# Mutating a minibinder against a Spirochaetota (2Fe-2S)-binding protein

Target sequence: MPGITLTYVDGRRVEFEASPVVSVLVAAQRAGVALRHDCGGKAACGTCRVRVESGVTSPKTDRERHRLEAVGAGADERLACQARAGSDLRLAASLALGGPAVPGEPEGGRA

Starting binder sequence: MSPEEFLFDLLEFFEDLLMYLEEGEEGVKEFAIRFLNAAMKELKELFSKKDSEDVEELMEEMLELIDLIRRGDKREAIKAIRRIIRKLRRIIRR

In silico complex, binder last:
Amino acid sequence: MPGITLTYVDGRRVEFEASPVVSVLVAAQRAGVALRHDCGGKAACGTCRVRVESGVTSPKTDRERHRLEAVGAGADERLACQARAGSDLRLAASLALGGPAVPGEPEGGRA
Amino acid sequence: MSPEEFLFDLLEFFEDLLMYLEEGEEGVKEFAIRFLNAAMKELKELFSKKDSEDVEELMEEMLELIDLIRRGDKREAIKAIRRIIRKLRRIIRR
Repeated sequence: MPGITLTYVDGRRVEFEASPVVSVLVAAQRAGVALRHDCGGKAACGTCRVRVESGVTSPKTDRERHRLEAVGAGADERLACQARAGSDLRLAASLALGGPAVPGEPEGGRA
Repeated sequence: MSPEEFLFDLLEFFEDLLMYLEEGEEGVKEFAIRFLNAAMKELKELFSKKDSEDVEELMEEMLELIDLIRRGDKREAIKAIRRIIRKLRRIIRR
């Protein structure tokens, strides 16, 4: 099963396993690993952006490609809600947890 | 992970795979084969203690799908994915 190493903007690192049959975001959620996803994983916001430092991921769909383009994402970025792990991955979160676009965190809404 | 939760995940995976095959062709074959093999391994592990004819049939259909994808037979691969989706929905409803 692919292993994910996720580095946050503040330098903290977490590790979790991701089945290839689910998105990286779903895998993080099931492992109790925080990853920003303001739109709920619908490829609508871009807050789940991660930079792929190493590893193989699923292809992009047109929906993901359009969203990444709209938010000005770099060439090595994916939406964690759309990407599946095809190998061990090293990822860096592109946005800090609890960003300024959504005042207050919905802590009770997780899980 | 529960076997039931995995079957729902697998259903969503095949729905996405259908979309990948219809939208983009570059790299989709290698991705599909890699992920199908990983999915079959996990399916076998989760159902290893259960003698299930449905799971064995599903595994056989997934192997056939891999062969169709390797041969580049996109039309037949799409048909096979649709059969797999129908079988998964039936298994989940039981």

All structures and binding outcomes described here were computed, not measured.

## 1. Positions 16 and 23

The first variant changed binder helix 1 from D to M at position 16 and E to D at position 23. D16 had formed a salt bridge with target R84, while E23 had hydrogen-bonded to the backbone of target D62, near its negative side chain. Predicted affinity fell. Neither new residue held a steady contact, and the binder's E5 lost its salt bridge to target R30. Methionine cannot pair with arginine's charge, and aspartate was perhaps too short to reach D62.

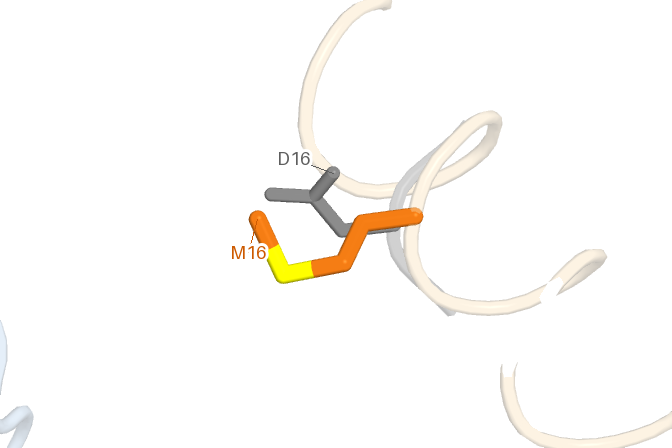
D to M at position 16, with the old binder overlaid on the new pose and no target residue near enough to draw (in close-ups, old side chains are gray, new ones orange and target residues blue). In every panel, a dashed line is a polar contact in that particular model; the text counts only contacts that most of the models share.

## 2. Position 16

With the starting design still the baseline, D to E at position 16 lengthened the partner of target R84. Computed binding went down. No reliable pose emerged, but the loss suggested that charge alone was insufficient and that aspartate's length mattered.

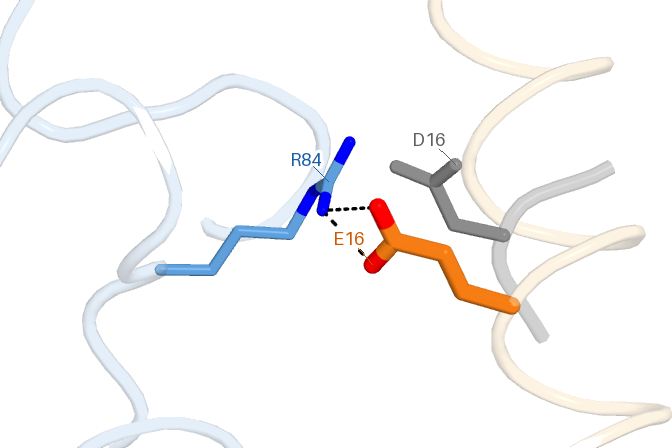
D to E at position 16, with target R84.

## 3. Positions 13 and 16

F to Y at position 13 accompanied D to L at position 16. F13 had rested against target V21 and R84, the latter also D16's partner. The modelled interaction got weaker. Y13 retained only R84, which L16 scarcely reached, and binder Y20 lost its hydrogen bond to that arginine. Removing aspartate was again a plausible cause.

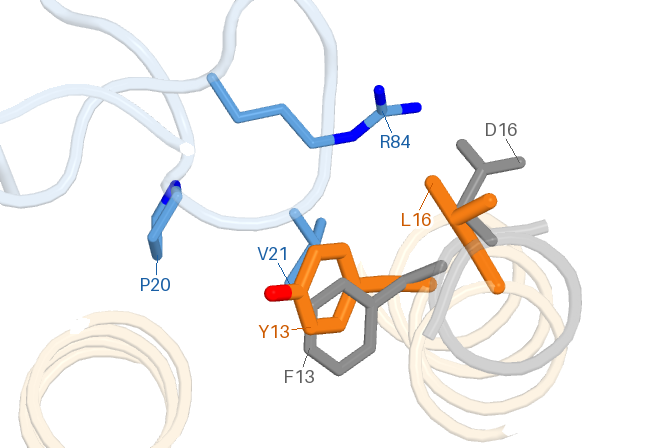
F to Y at position 13 and D to L at position 16, with target P20, V21 and R84.

## 4. Positions 13 and 39

F to E at position 13 replaced the ring lying on target V21 and R84, and A to V at position 39 enlarged a helix 2 residue that grazed V21. The pair was computed to be unfavorable. E13 formed a salt bridge with R84 and V39 met target P20, but E13 left V21 and binder E5 lost its bridge to target R30. The new contacts apparently did not repay the old.

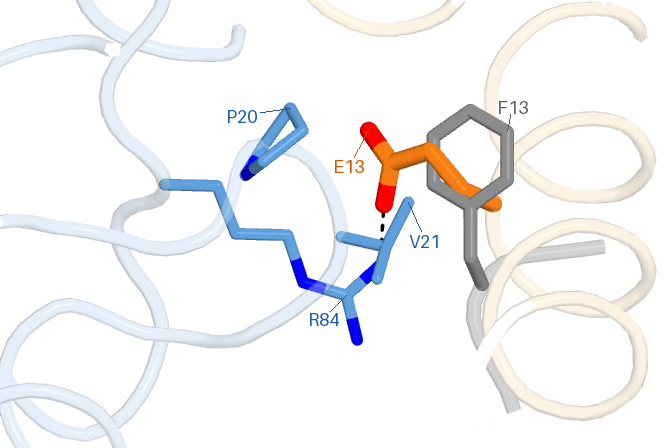
F to E at position 13, with target P20, V21 and R84.

## 5. Position 55

V to A at position 55 altered a helix 3 residue with no lasting target contact. Predicted affinity rose, and this variant became the baseline. A55 also stayed off the target, so contacts did not explain the gain. Alanine's preference for helices may have contributed.

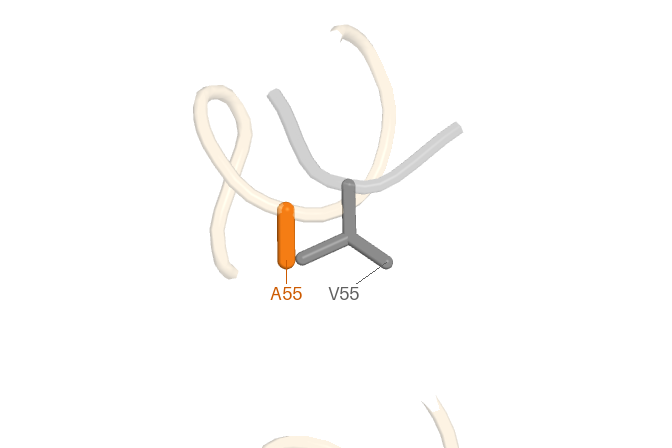
V to A at position 55, with no target residue near enough to draw.

## 6. Positions 5 and 31

E to A at position 5 was combined with F to Y at position 31. E5 had paired with target R30, and F31, in helix 2, had lain against target S58 and P59. The result was a predicted loss. Y31 preserved both contacts whereas A5 made no steady one, making the missing salt bridge the likelier cause.

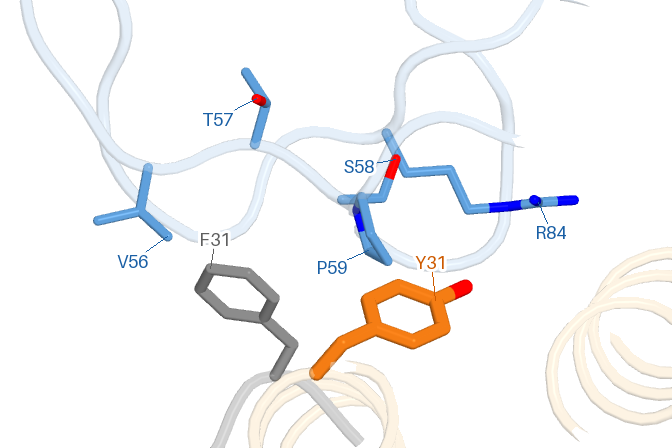
F to Y at position 31, with target V56 to P59 and R84.

## 7. Positions 13 and 20

This variant carried F to A at position 13 and Y to W at position 20. In the baseline, F13 touched target V21, while Y20 covered target S58, P59 and T61 and hydrogen-bonded to R84. Computed binding went up, and both mutations were kept. A13 still reached V21, and W20 covered the same residues but bonded to the target's K60 backbone instead. Binder L10, E25 and E30 gained contacts, suggesting a better overall fit that could not be assigned to either mutation.

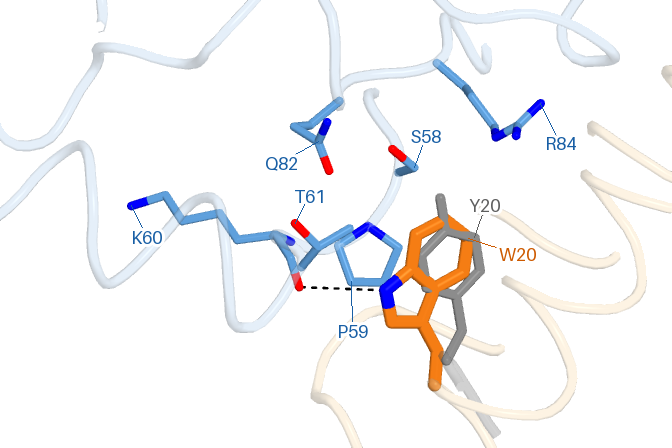
Y to W at position 20, with target S58 to T61, Q82 and R84.

## 8. Positions 19 and 31

M to Y at position 19 came with F to K at position 31. M19 had only brushed target T61, whereas F31 lay across target S58, P59, R84 and G86. Predicted affinity fell sharply, and no pose could be trusted. Trading a ring for a positive charge near R84 was a plausible cause, though the tyrosine could not be excluded.

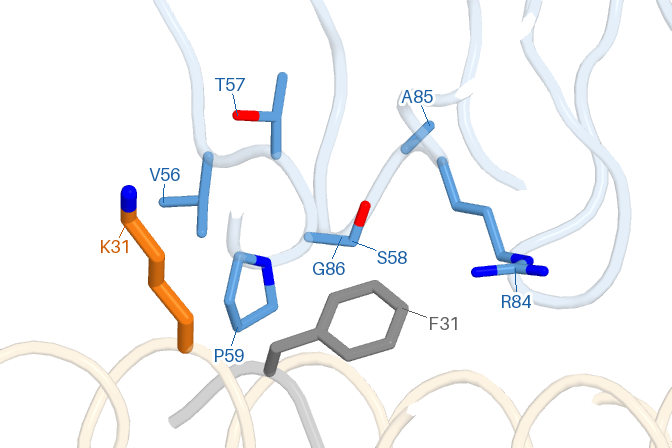
F to K at position 31, with target V56 to P59 and R84 to G86.

## 9. Position 34

R to S at position 34 shortened a helix 2 side chain resting on target V56 and G86. The mutation was computed to be unfavorable. S34 touched G86 and hydrogen-bonded to its backbone but missed V56, and binder F31 slipped off target P59. Side-chain bulk seemed to matter more here than the hydrogen bond.

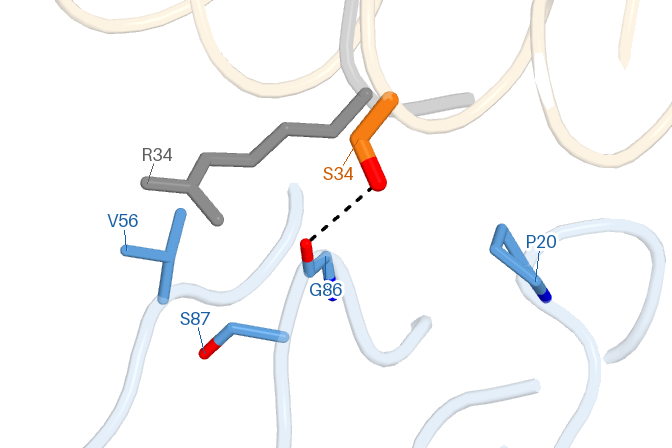
R to S at position 34, with target P20, V56, G86 and S87.

## 10. Positions 25 and 35

E to V at position 25 was paired with F to E at position 35. The loop residue E25 had touched target P59 and bridged to R65 near D62, while F35 sat on target P20 and V21. A large predicted loss followed. V25 kept P59, but E35 made only glancing contacts, and binder F6 and L10 both left V21. A charge probably suited this nonpolar patch poorly, although the R65 bridge was also gone.

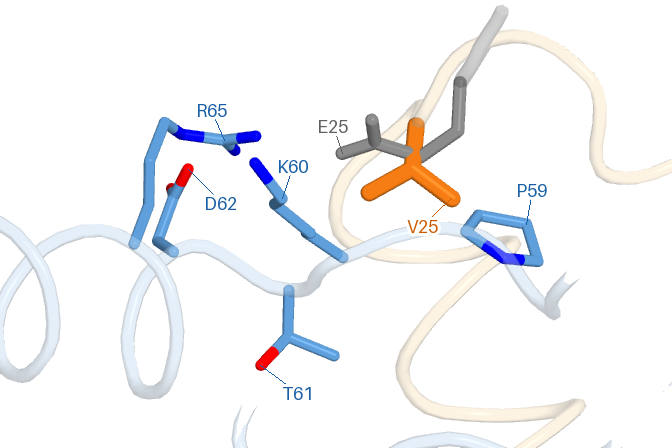
E to V at position 25, with target P59 to D62 and R65.

## 11. Position 6

F to Y at position 6 added a hydroxyl to a helix 1 ring touching target V21. Computed binding held about steady, and the baseline was retained. Y6 still met V21, suggesting that either ring could serve.

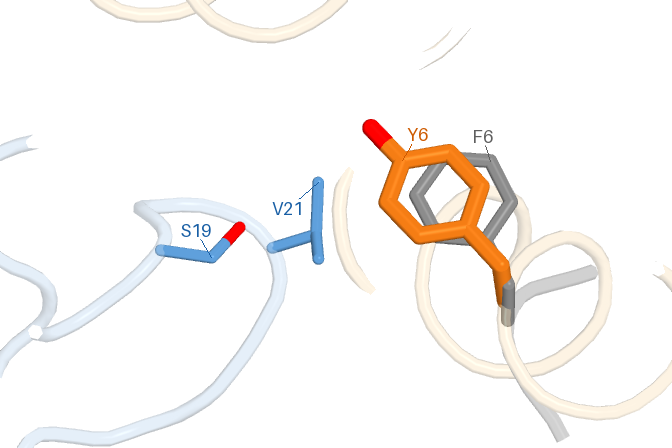
F to Y at position 6, with target S19 and V21.

## 12. Positions 9 and 10

The next mutations were D to E at position 9 and L to A at position 10. D9 had touched target V22 and paired with R30, and L10 had touched target V21. Predicted affinity was essentially unchanged, so neither was kept. E9 lost the salt bridge but contacted V21 and V22, while A10 stayed on V21. New contacts from binder M1 to V22 and R30 may have compensated.

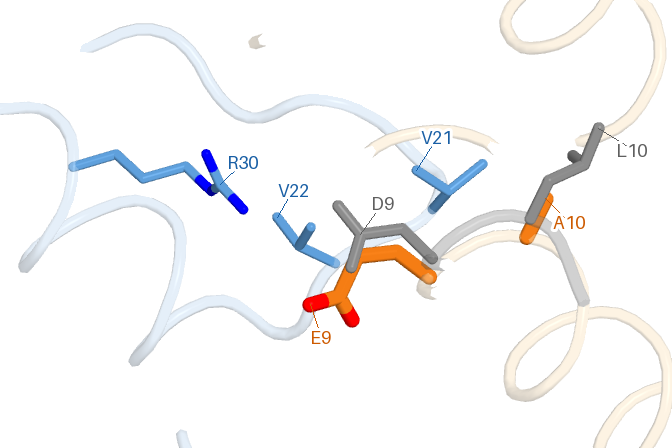
D to E at position 9 and L to A at position 10, with target V21, V22 and R30.

## 13. Positions 20 and 23

W to T at position 20 was made with E to Q at position 23. W20 had covered target S58, P59 and T61 and bonded to the K60 backbone, while E23 lay near the like-charged target D62. The modelled interaction got stronger, giving a new baseline. T20 kept P59 and T61, and Q23 rested on T61 and D62 while hydrogen-bonding to the backbones of K60 and D62. The neutral amide may have fitted this loop better, though the mutations were not tested separately.

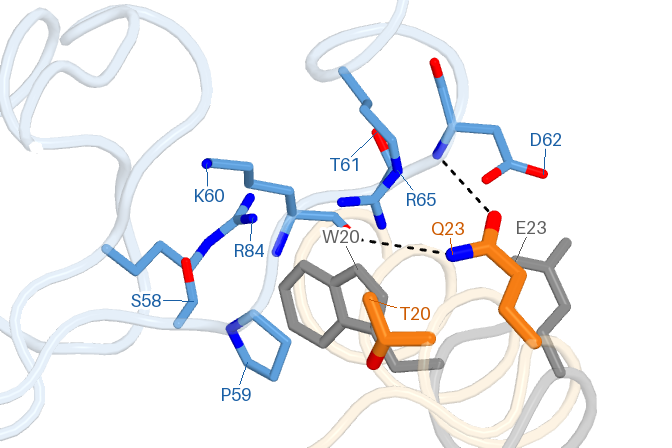
W to T at position 20 and E to Q at position 23, with target S58 to D62, R65 and R84.

## 14. Positions 1 and 34

M to Q at position 1 accompanied R to I at position 34. M1 had grazed target R30, and R34 had touched target V56 and G86, bonding to the latter's backbone. The pair brought a predicted gain and was carried forward. Q1 remained peripheral, whereas I34 settled against target P20 and G86, and binder F31 also reached P20. Nonpolar packing around this proline was the likelier explanation, although unconfirmed by a single mutation.

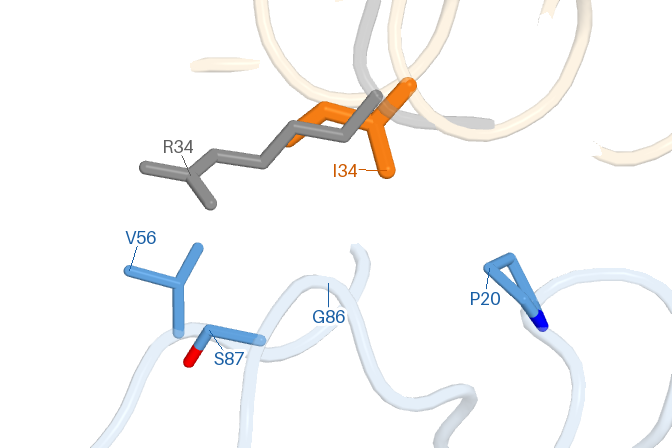
R to I at position 34, with target P20, V56, G86 and S87.

## 15. Positions 23 and 25

Q to E at position 23 was combined with E to A at position 25. Q23 had bonded to the target's K60 and D62 backbones, and E25 had touched target P59 and paired with R65. Computed binding scarcely moved, and the baseline stood. E23 kept the D62 bond but lost K60, while A25 only skimmed P59 and K60. One acid near D62 had replaced another, perhaps balancing out, and the R65 bridge appeared dispensable.

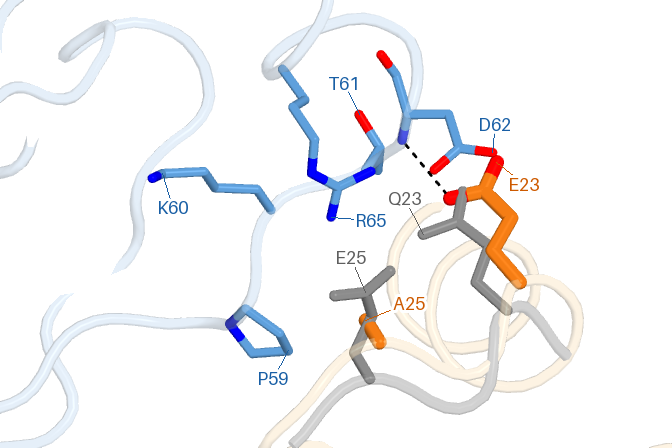
Q to E at position 23 and E to A at position 25, with target P59 to D62 and R65.

## 16. Positions 12 and 31

E to I at position 12 came with F to H at position 31. E12 had barely reached target R84, while F31 spanned target P20, S58, P59, R84 and G86. The modelled interaction was about as strong as before, and neither mutation was adopted. I12 remained marginal, and H31 retained S58 and P59, suggesting that a smaller ring could supply the essential packing.

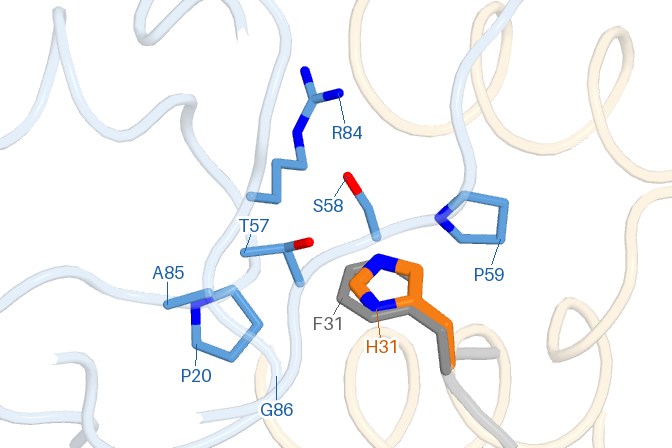
F to H at position 31, with target P20, T57 to P59 and R84 to G86.

## What the predictions favored

The best design was variant 14, with a confidently modelled interface and predicted affinity far above that of the start. It differed from the start in carrying Q1, A13, T20, Q23, I34 and A55.

Final binder sequence: QSPEEFLFDLLEAFEDLLMTLEQGEEGVKEFAIIFLNAAMKELKELFSKKDSEDAEELMEEMLELIDLIRRGDKREAIKAIRRIIRKLRRIIRR

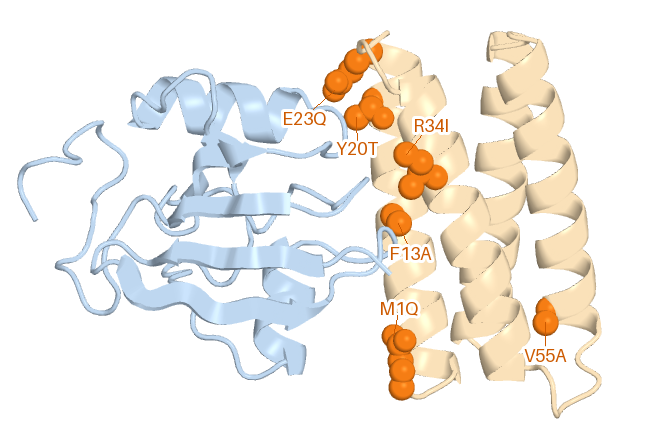
The final complex, with the target pale blue, the binder pale orange and side chains that differ from the start as orange spheres.

The predictions favored a nonpolar core on the target's P20 and V21, supplied by binder F6, I34, F35 and A38, with a ring at position 31 against target S58 and P59. Around it, they favored acids facing the target's arginines: binder E5 and D9 at R30, and specifically aspartate at position 16 for R84. The target loop from P59 to D62 suited binder T20 together with the hydrogen-bonding Q23, while position 13 needed no large side chain.

The mutations to avoid were replacement of D16 and serine at position 34, along with removal of E5 and, above all, lysine at position 31 or glutamate at position 35. Those last three were each tested only alongside another mutation, so their individual costs remained inferences.